# Designing a minibinder for a Rhodococcus cupin domain

How can a small protein grip a surface where greasy side chains lie among acidic ones, beside a strand whose backbone offers hydrogen bonds? This is the problem posed by our site on a cupin type-2 domain-containing protein from Rhodococcus.

Target sequence: MHGLDFETGRVEFDPLVDTGEFAPHHKGWIEHVTIECGELEIALEGHSYYLGEGDALYFESDVTHAFRNPGRVMTVAYIVMSGGRQLL

Starting binder, 93 residues: SFFRDVRRIVRRVLRAFGISRRDVRVRIKKEGNRFVLRVRSGDRVVDIYAVLVDGRLRLVGARPVDPAAADIDSDFDIFGDFDNFGPFPDDEQ

Here is the predicted structure of the unmutated complex.
């Protein structure tokens, strides 16, 4: 699909993987996370969001964040990233 | 961001190995602060070794992996390889 694969990534998280906290990025970058299977906890500035199969979350990556697979099966997620706050 | 760090590191390694970036799958493995990013692109598999430092992933090394063996590997053995890398040429120098 043209135009749909420019910033899309397929990421698999092994059971119980906890990434730890990652530093904020510059403003204007949006990350969209969609869960194909498994579970993913997304922590944004201390607030946890729990996603399961079919769930999605988008967030601006200008805050501290962490990801964890709280389950016993591999989590498959699709990530789309886009940037540029002046495009608003 | 975690995904931007993963994307940055994966793209750098795949370029170094001459591997296509189309339809890439990245499997995240972790032990303590040590990450292994198992990257599959078609018939090619590369394990990327990285560590979390100050909220960012830092590339340590990478090695090709037999695709058939990658489907049945043990996570314990994979992390032992962290001690076997020399300097990777493109780490913000």
């Amino acid at each position: 699909m043209h135009g749909l694969d420019f910033e899309t990534g397929r990421v698999e998280f092994d059971p119980l993987v906890d990434t730890g906290e990652f530093a904020p990025h510059h403003k204007g970058w949006i990350e969209h996370v969609t869960i194909e299977c498994g579970e993913l906890e997304i922590a944004l500035e201390g607030h946890s969001y729990y996603l399961g199969e079919g769930d999605a979350l988008y967030f601006e990556s200008d805050v501290t964040h962490a990801f964890r697979n709280p389950g016993r099966v591999m989590t498959v997620a699709y990530i789309v990233m886009s940037g540029g706050r002046q495009l608003l | 961001s975690f995904f931007r760090d993963v994307r940055r590191i994966v793209r750098r390694v795949l370029r170094a190995f001459g591997i296509s970036r189309r339809d890439v799958r990245v499997r995240i493995k972790k032990e303590g602060n040590r990450f292994v990013l198992r990257v599959r692109s078609g018939d090619r598999v590369v394990d990327i070794y990285a560590v979390l430092v100050d909220g960012r992933l830092r590339l340590v090394g990478a090695r090709p992996v037999d695709p058939a063996a990658a489907d049945i590997d043990s996570d314990f053995d994979i992390f032992g390889d962290f001690d076997n890398f020399g300097p990777f040429p493109d780490d913000e120098q």

All the structures and binding effects here, however believable, are computed and have not been measured. Each design makes one swap in the incumbent, the best binder so far, and is compared with it. Swapped residues are the binder's, and the partners they touch are the target's.

## The helix and the first strand

Problem: Phe3, on the binder's helix, nestles against Val11, Phe13, Glu31, Phe67 and Ile79. What does F3Y do?

Solution: The design ranks far worse, and no reliable pose emerges. The added hydroxyl may be hard to accommodate in this mostly greasy pocket, at least in this binder.

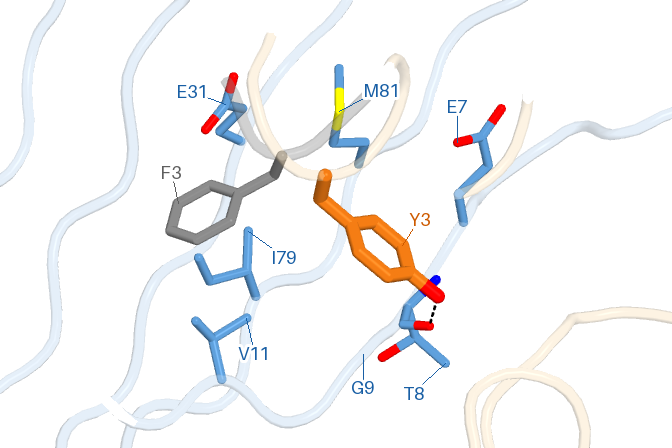
F3Y near Val11, Glu31 and Ile79, with the old side chain gray, the new one orange and target residues blue. The close-ups each come from a single predicted structure, whose polar contacts are dashed; the discussion ignores those that don't recur across predictions.

Problem: Phe2 touches Phe13, Thr19, Phe22 and Phe67, and its backbone hydrogen-bonds to His65. How does F2I fare?

Solution: It is predicted to bind worse. Isoleucine loses Phe13 while keeping the other partners, so the ring's reach probably matters.

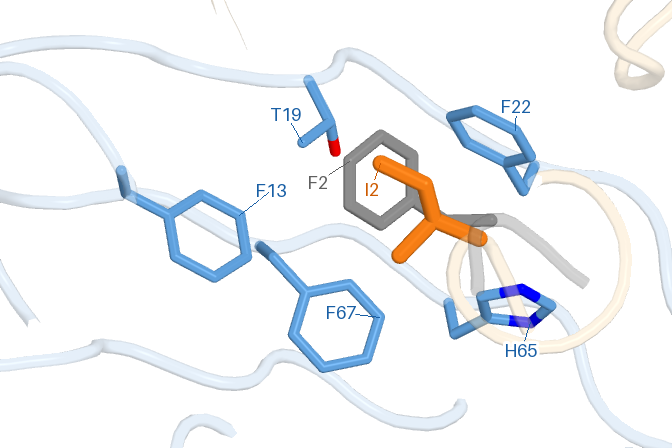
F2I among Phe13, Thr19, Phe22 and Phe67.

Problem: Val26, in the first strand, pairs its backbone with Arg10 and Glu12. What follows from V26L?

Solution: A far worse rank. The pairing survives and leucine adds contact with Val11, so the contacts do not explain the drop.

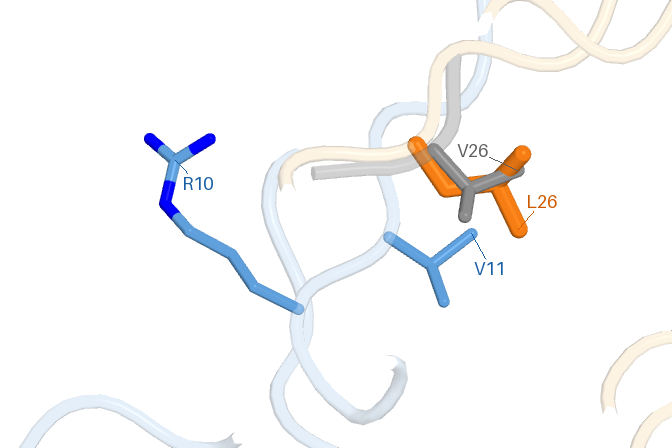
V26L beside Arg10 and Val11.

Problem: Arg25 lies against the target's Arg10, despite their like charges. What happens with R25M?

Solution: By the model, binding is far less likely, and the pose is uncertain. Removing an apparent repulsion does not help.

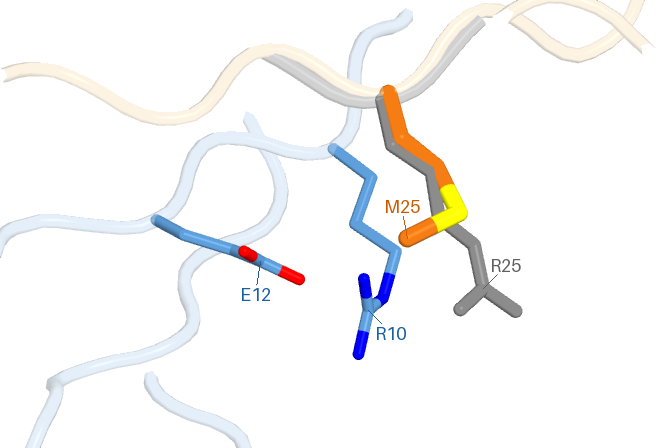
R25M near Arg10 and Glu12.

Problem: What if R25E reverses that charge beside Arg10?

Solution: This design is far inferior by the score. Glutamate forms a salt bridge with Arg10 but also approaches the acidic Glu12. Since neutral methionine also loses, a positive charge may suit this generally acidic neighborhood.

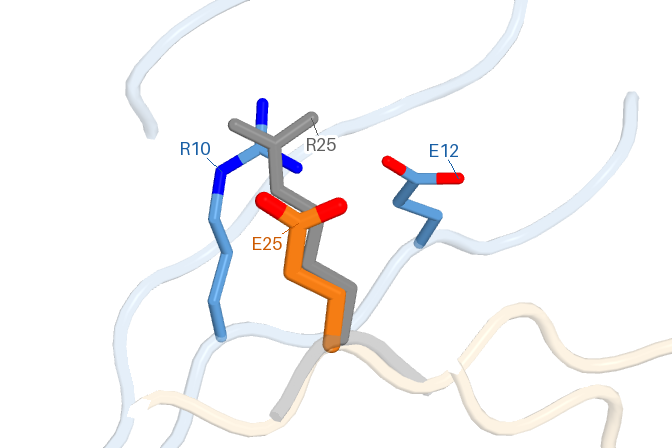
R25E with Arg10 and Glu12.

## Along the target's loop

Problem: Phe35, in the second strand, rests on Thr19. What comes of F35N?

Solution: Predicted binding is far worse. Asparagine only grazes Asp18 and Thr19, and the binder's Lys29 loses its salt bridge with Asp14. The ring may both cover the loop and brace nearby binder residues.

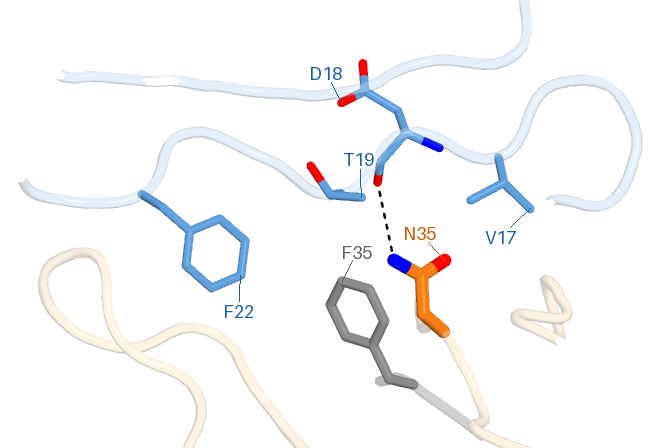
F35N facing Asp18, Thr19 and Phe22.

Problem: Lys30 touches Asp18 and Thr19 and hydrogen-bonds to the Asp18 backbone. What does K30P do?

Solution: It ranks far worse, with no dependable pose. Proline restricts the backbone and lacks an amide hydrogen, so it may distort the strand.

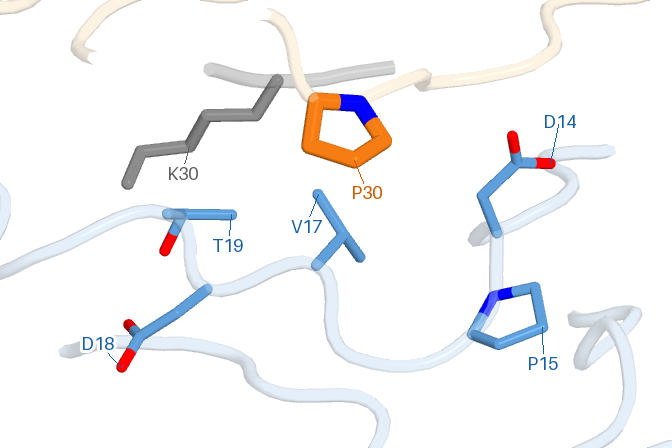
K30P near Val17, Asp18 and Thr19.

Problem: Gly55, in a binder loop, makes a backbone hydrogen bond with Ala23. How does G55K compare?

Solution: It is predicted to bind better and becomes the incumbent. Lysine keeps that bond, lies along Glu21, Phe22 and Ala23, and forms a salt bridge with Glu21. Its long stem and charged tip both seem useful.

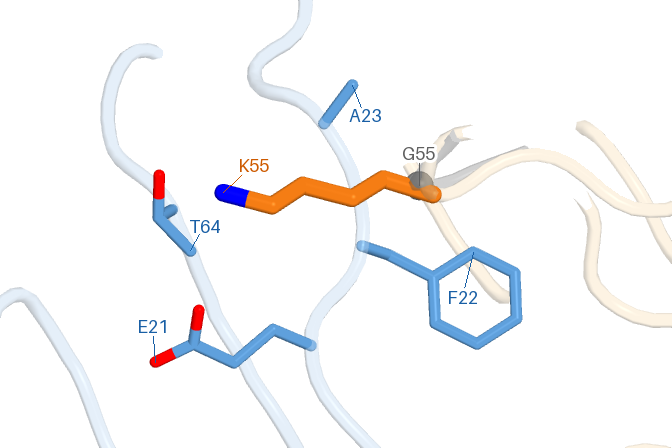
G55K beside Glu21, Phe22 and Ala23.

Problem: With Lys55 now spanning those residues and pairing with Glu21, what does K55N bring?

Solution: The design ranks worse, so lysine stays. Asparagine still touches Phe22 and Ala23 but trades the salt bridge for a hydrogen bond to the Glu21 backbone, suggesting that charge and reach count.

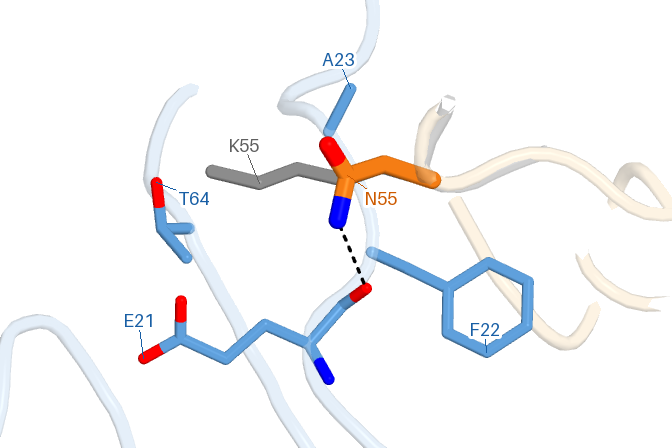
K55N with Glu21, Phe22 and Ala23.

## Across the target's sheet and its margins

Problem: Arg27 lies against Glu12, Asp14 and Met74, forming a salt bridge with Asp14. What about R27I?

Solution: The model finds it far less likely to bind and cannot place it confidently. Isoleucine offers the acids no countercharge, a plausible cause.

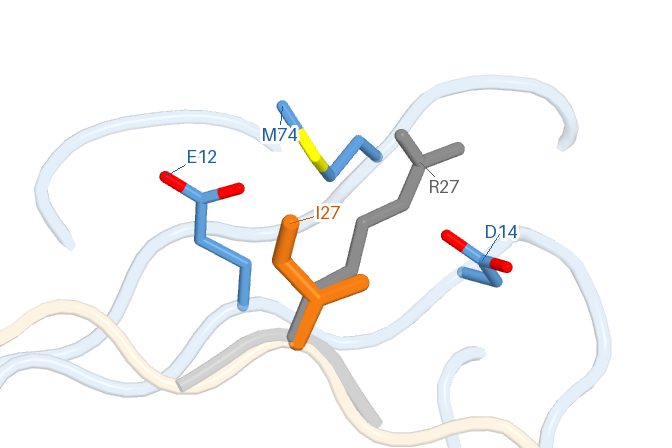
R27I near Glu12, Asp14 and Met74.

Problem: Arg7, on the helix, touches Met81 and forms a salt bridge with Glu7. Where does R7M land?

Solution: Superior by the score, it becomes the incumbent, carrying Lys55 along. Methionine retains only the Met81 contact. A flexible nonpolar chain may suit this spot, and in this design the binder's Arg4 and Arg11 pair with Glu7.

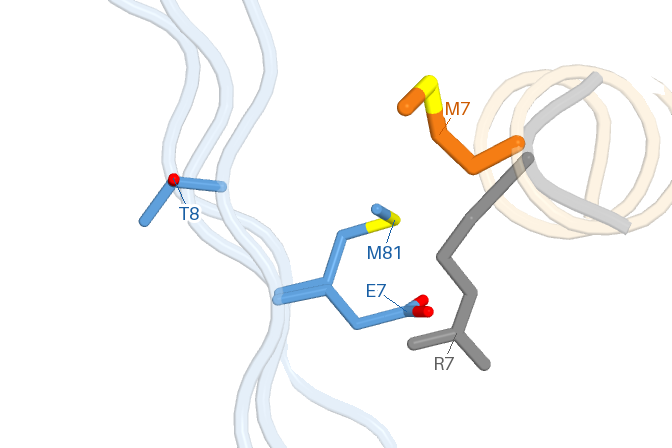
R7M beside Glu7, Thr8 and Met81.

Problem: Return to Lys30, which contacts Asp18 and Thr19. What does K30A do?

Solution: Its rank is about the same, and the incumbent stays. Alanine merely brushes Val17 and Asp18. The lysine side chain thus appears dispensable, which points to the backbone as proline's trouble.

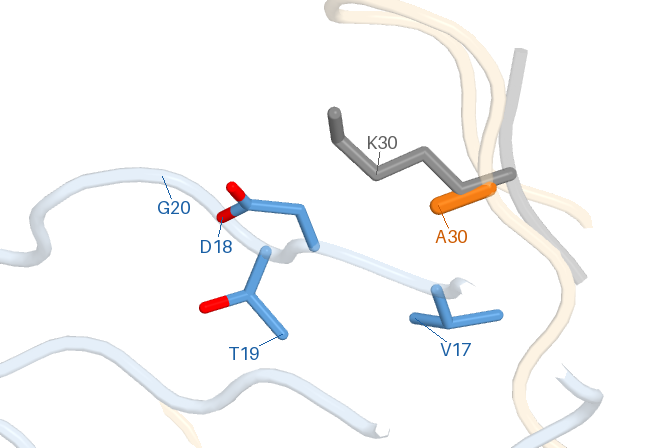
K30A near Val17, Asp18 and Thr19.

Problem: Ala62, in the fourth strand, has no lasting contact with the target. Does A62S matter?

Solution: Predicted binding hardly changes, and the swap is not kept. Serine also stays clear of the target.

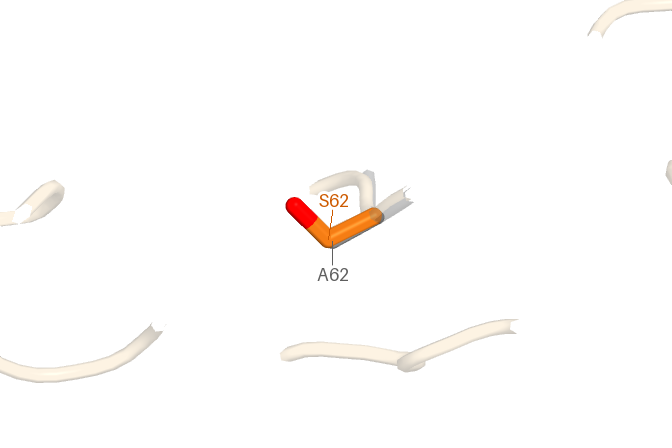
A62S, with no target residue close enough to draw.

Problem: In the incumbent, Phe3 touches Val11, Phe13, Phe67, Ile79 and Met81. What does F3Y do in this setting?

Solution: It ranks about level, and Phe3 stays. Tyrosine leaves Phe13 and Phe67, touches Gly9, Val11, Ile79 and Met81, and hydrogen-bonds to the Ile79 backbone. Lys55, Met7 or both may let the hydroxyl find this partner. A swap's effect can depend on the surrounding sequence.

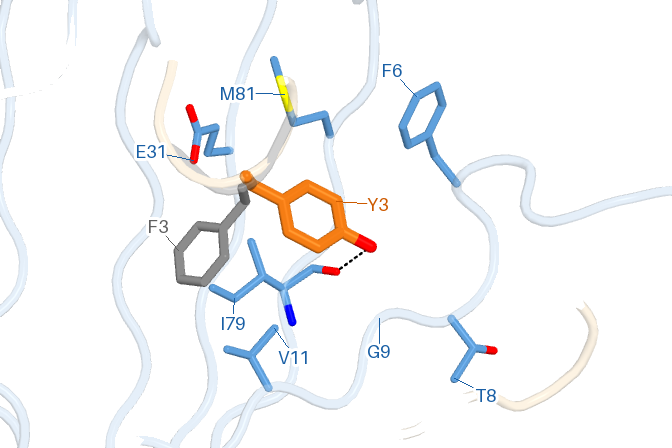
F3Y among Gly9, Val11, Ile79 and Met81.

## Around the target's Phe22 and Val11

Problem: The binder's Phe35 now rests on both Thr19 and Phe22. How does F35V fare?

Solution: It is predicted to bind far worse. Valine makes no steady contact with the target. Taken with asparagine, this suggests that size is needed as well as greasiness.

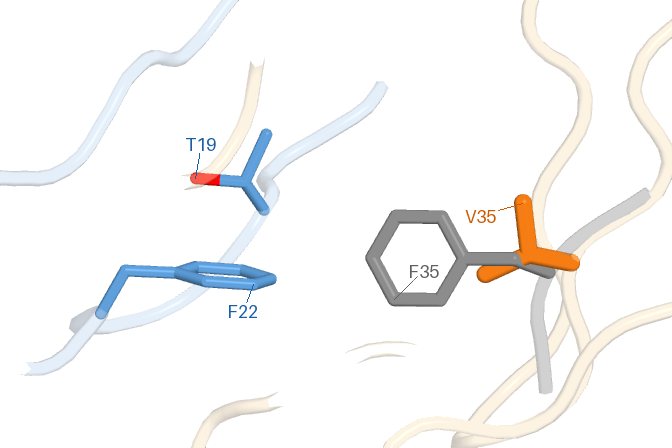
F35V facing Thr19 and Phe22.

Problem: Leu52, in the third strand, leans on Phe22. What follows from L52F?

Solution: The design is inferior by the score. The new ring still meets Phe22, but the binder's Phe35 loses that contact and Lys55 loses Glu21. The extra bulk probably crowds its neighbors.

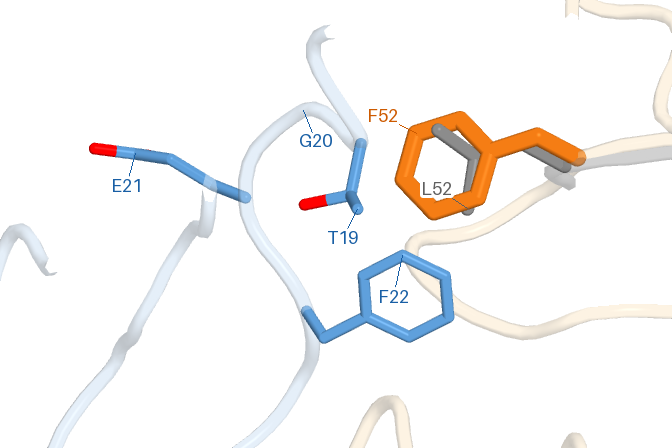
L52F near Glu21 and Phe22.

Problem: Phe3 fills the pocket lined by Val11, Phe13, Phe67, Ile79 and Met81. What does F3H do?

Solution: Binding is far less likely, by the model. The pose shifts, and histidine holds no steady contact. Its smaller, more polar ring probably suits this greasy pocket poorly.

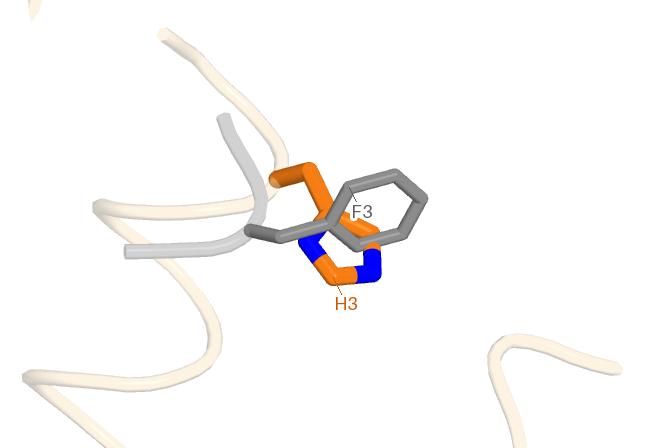
F3H, with the old binder laid onto the new pose and no target residue close enough to draw.

Problem: Asp5, on the helix, only skims Phe22. What comes of D5W?

Solution: It ranks far worse. Tryptophan also just skims Phe22, so the contacts leave the decline unexplained.

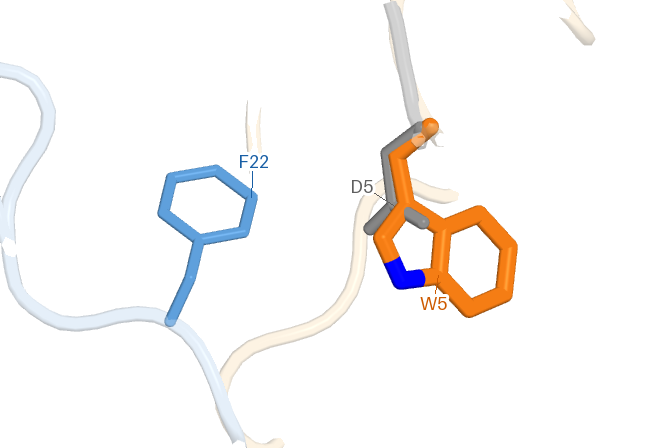
D5W near Phe22.

Problem: Val26 still pairs its backbone with Arg10 and Glu12. How does V26K compare?

Solution: Predicted binding is worse, although the pairing again survives. Valine branches close to the backbone and favors strands, so it may hold this segment in shape better than either lysine or leucine.

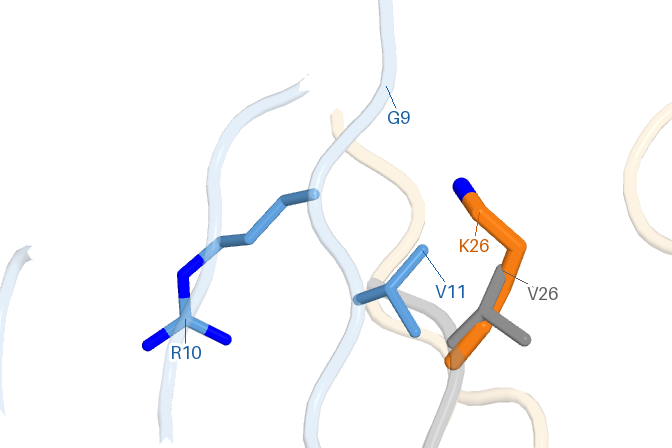
V26K beside Gly9, Arg10 and Val11.

## What the target wants

The best design carries G55K and R7M. It ranks far better than the start, and its interface is predicted with confidence.

Final sequence: SFFRDVMRIVRRVLRAFGISRRDVRVRIKKEGNRFVLRVRSGDRVVDIYAVLVDKRLRLVGARPVDPAAADIDSDFDIFGDFDNFGPFPDDEQ

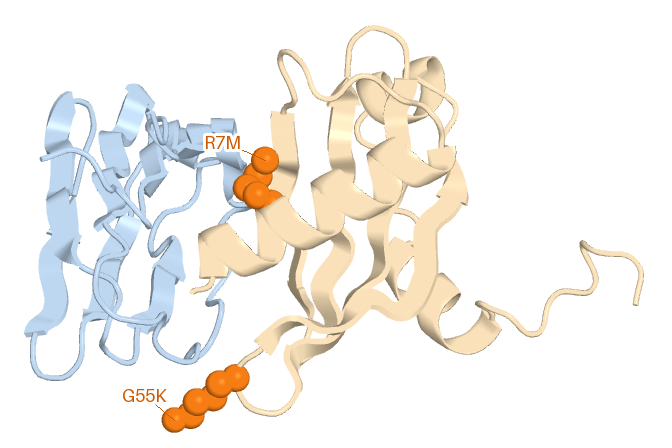
The final complex, with the target pale blue, the binder pale orange and the changed side chains as orange spheres.

The predictions favor large aromatic rings at binder positions 2 and 3, against the target's Val11, Phe13, Phe67 and Ile79. Phenylalanine serves at both, while tyrosine at 3 depends on context. Methionine at 7 suits the target's Met81. Around the target's Thr19 and Phe22, the preferred binder residues are Phe35 and the more modest Leu52.

The binder's Val26 and Ile28 pair their backbones with the target's strand, with valine the favored residue at 26. Positive charge is favored at binder positions 27 and 55, facing the target's Asp14 and Glu21, and at 25 despite the target's nearby Arg10.

The model argues against proline at binder position 30, histidine at 3, smaller residues at 2 or 35, and added bulk at 5, 26 or 52. A new contact or salt bridge does not by itself ensure better predicted binding.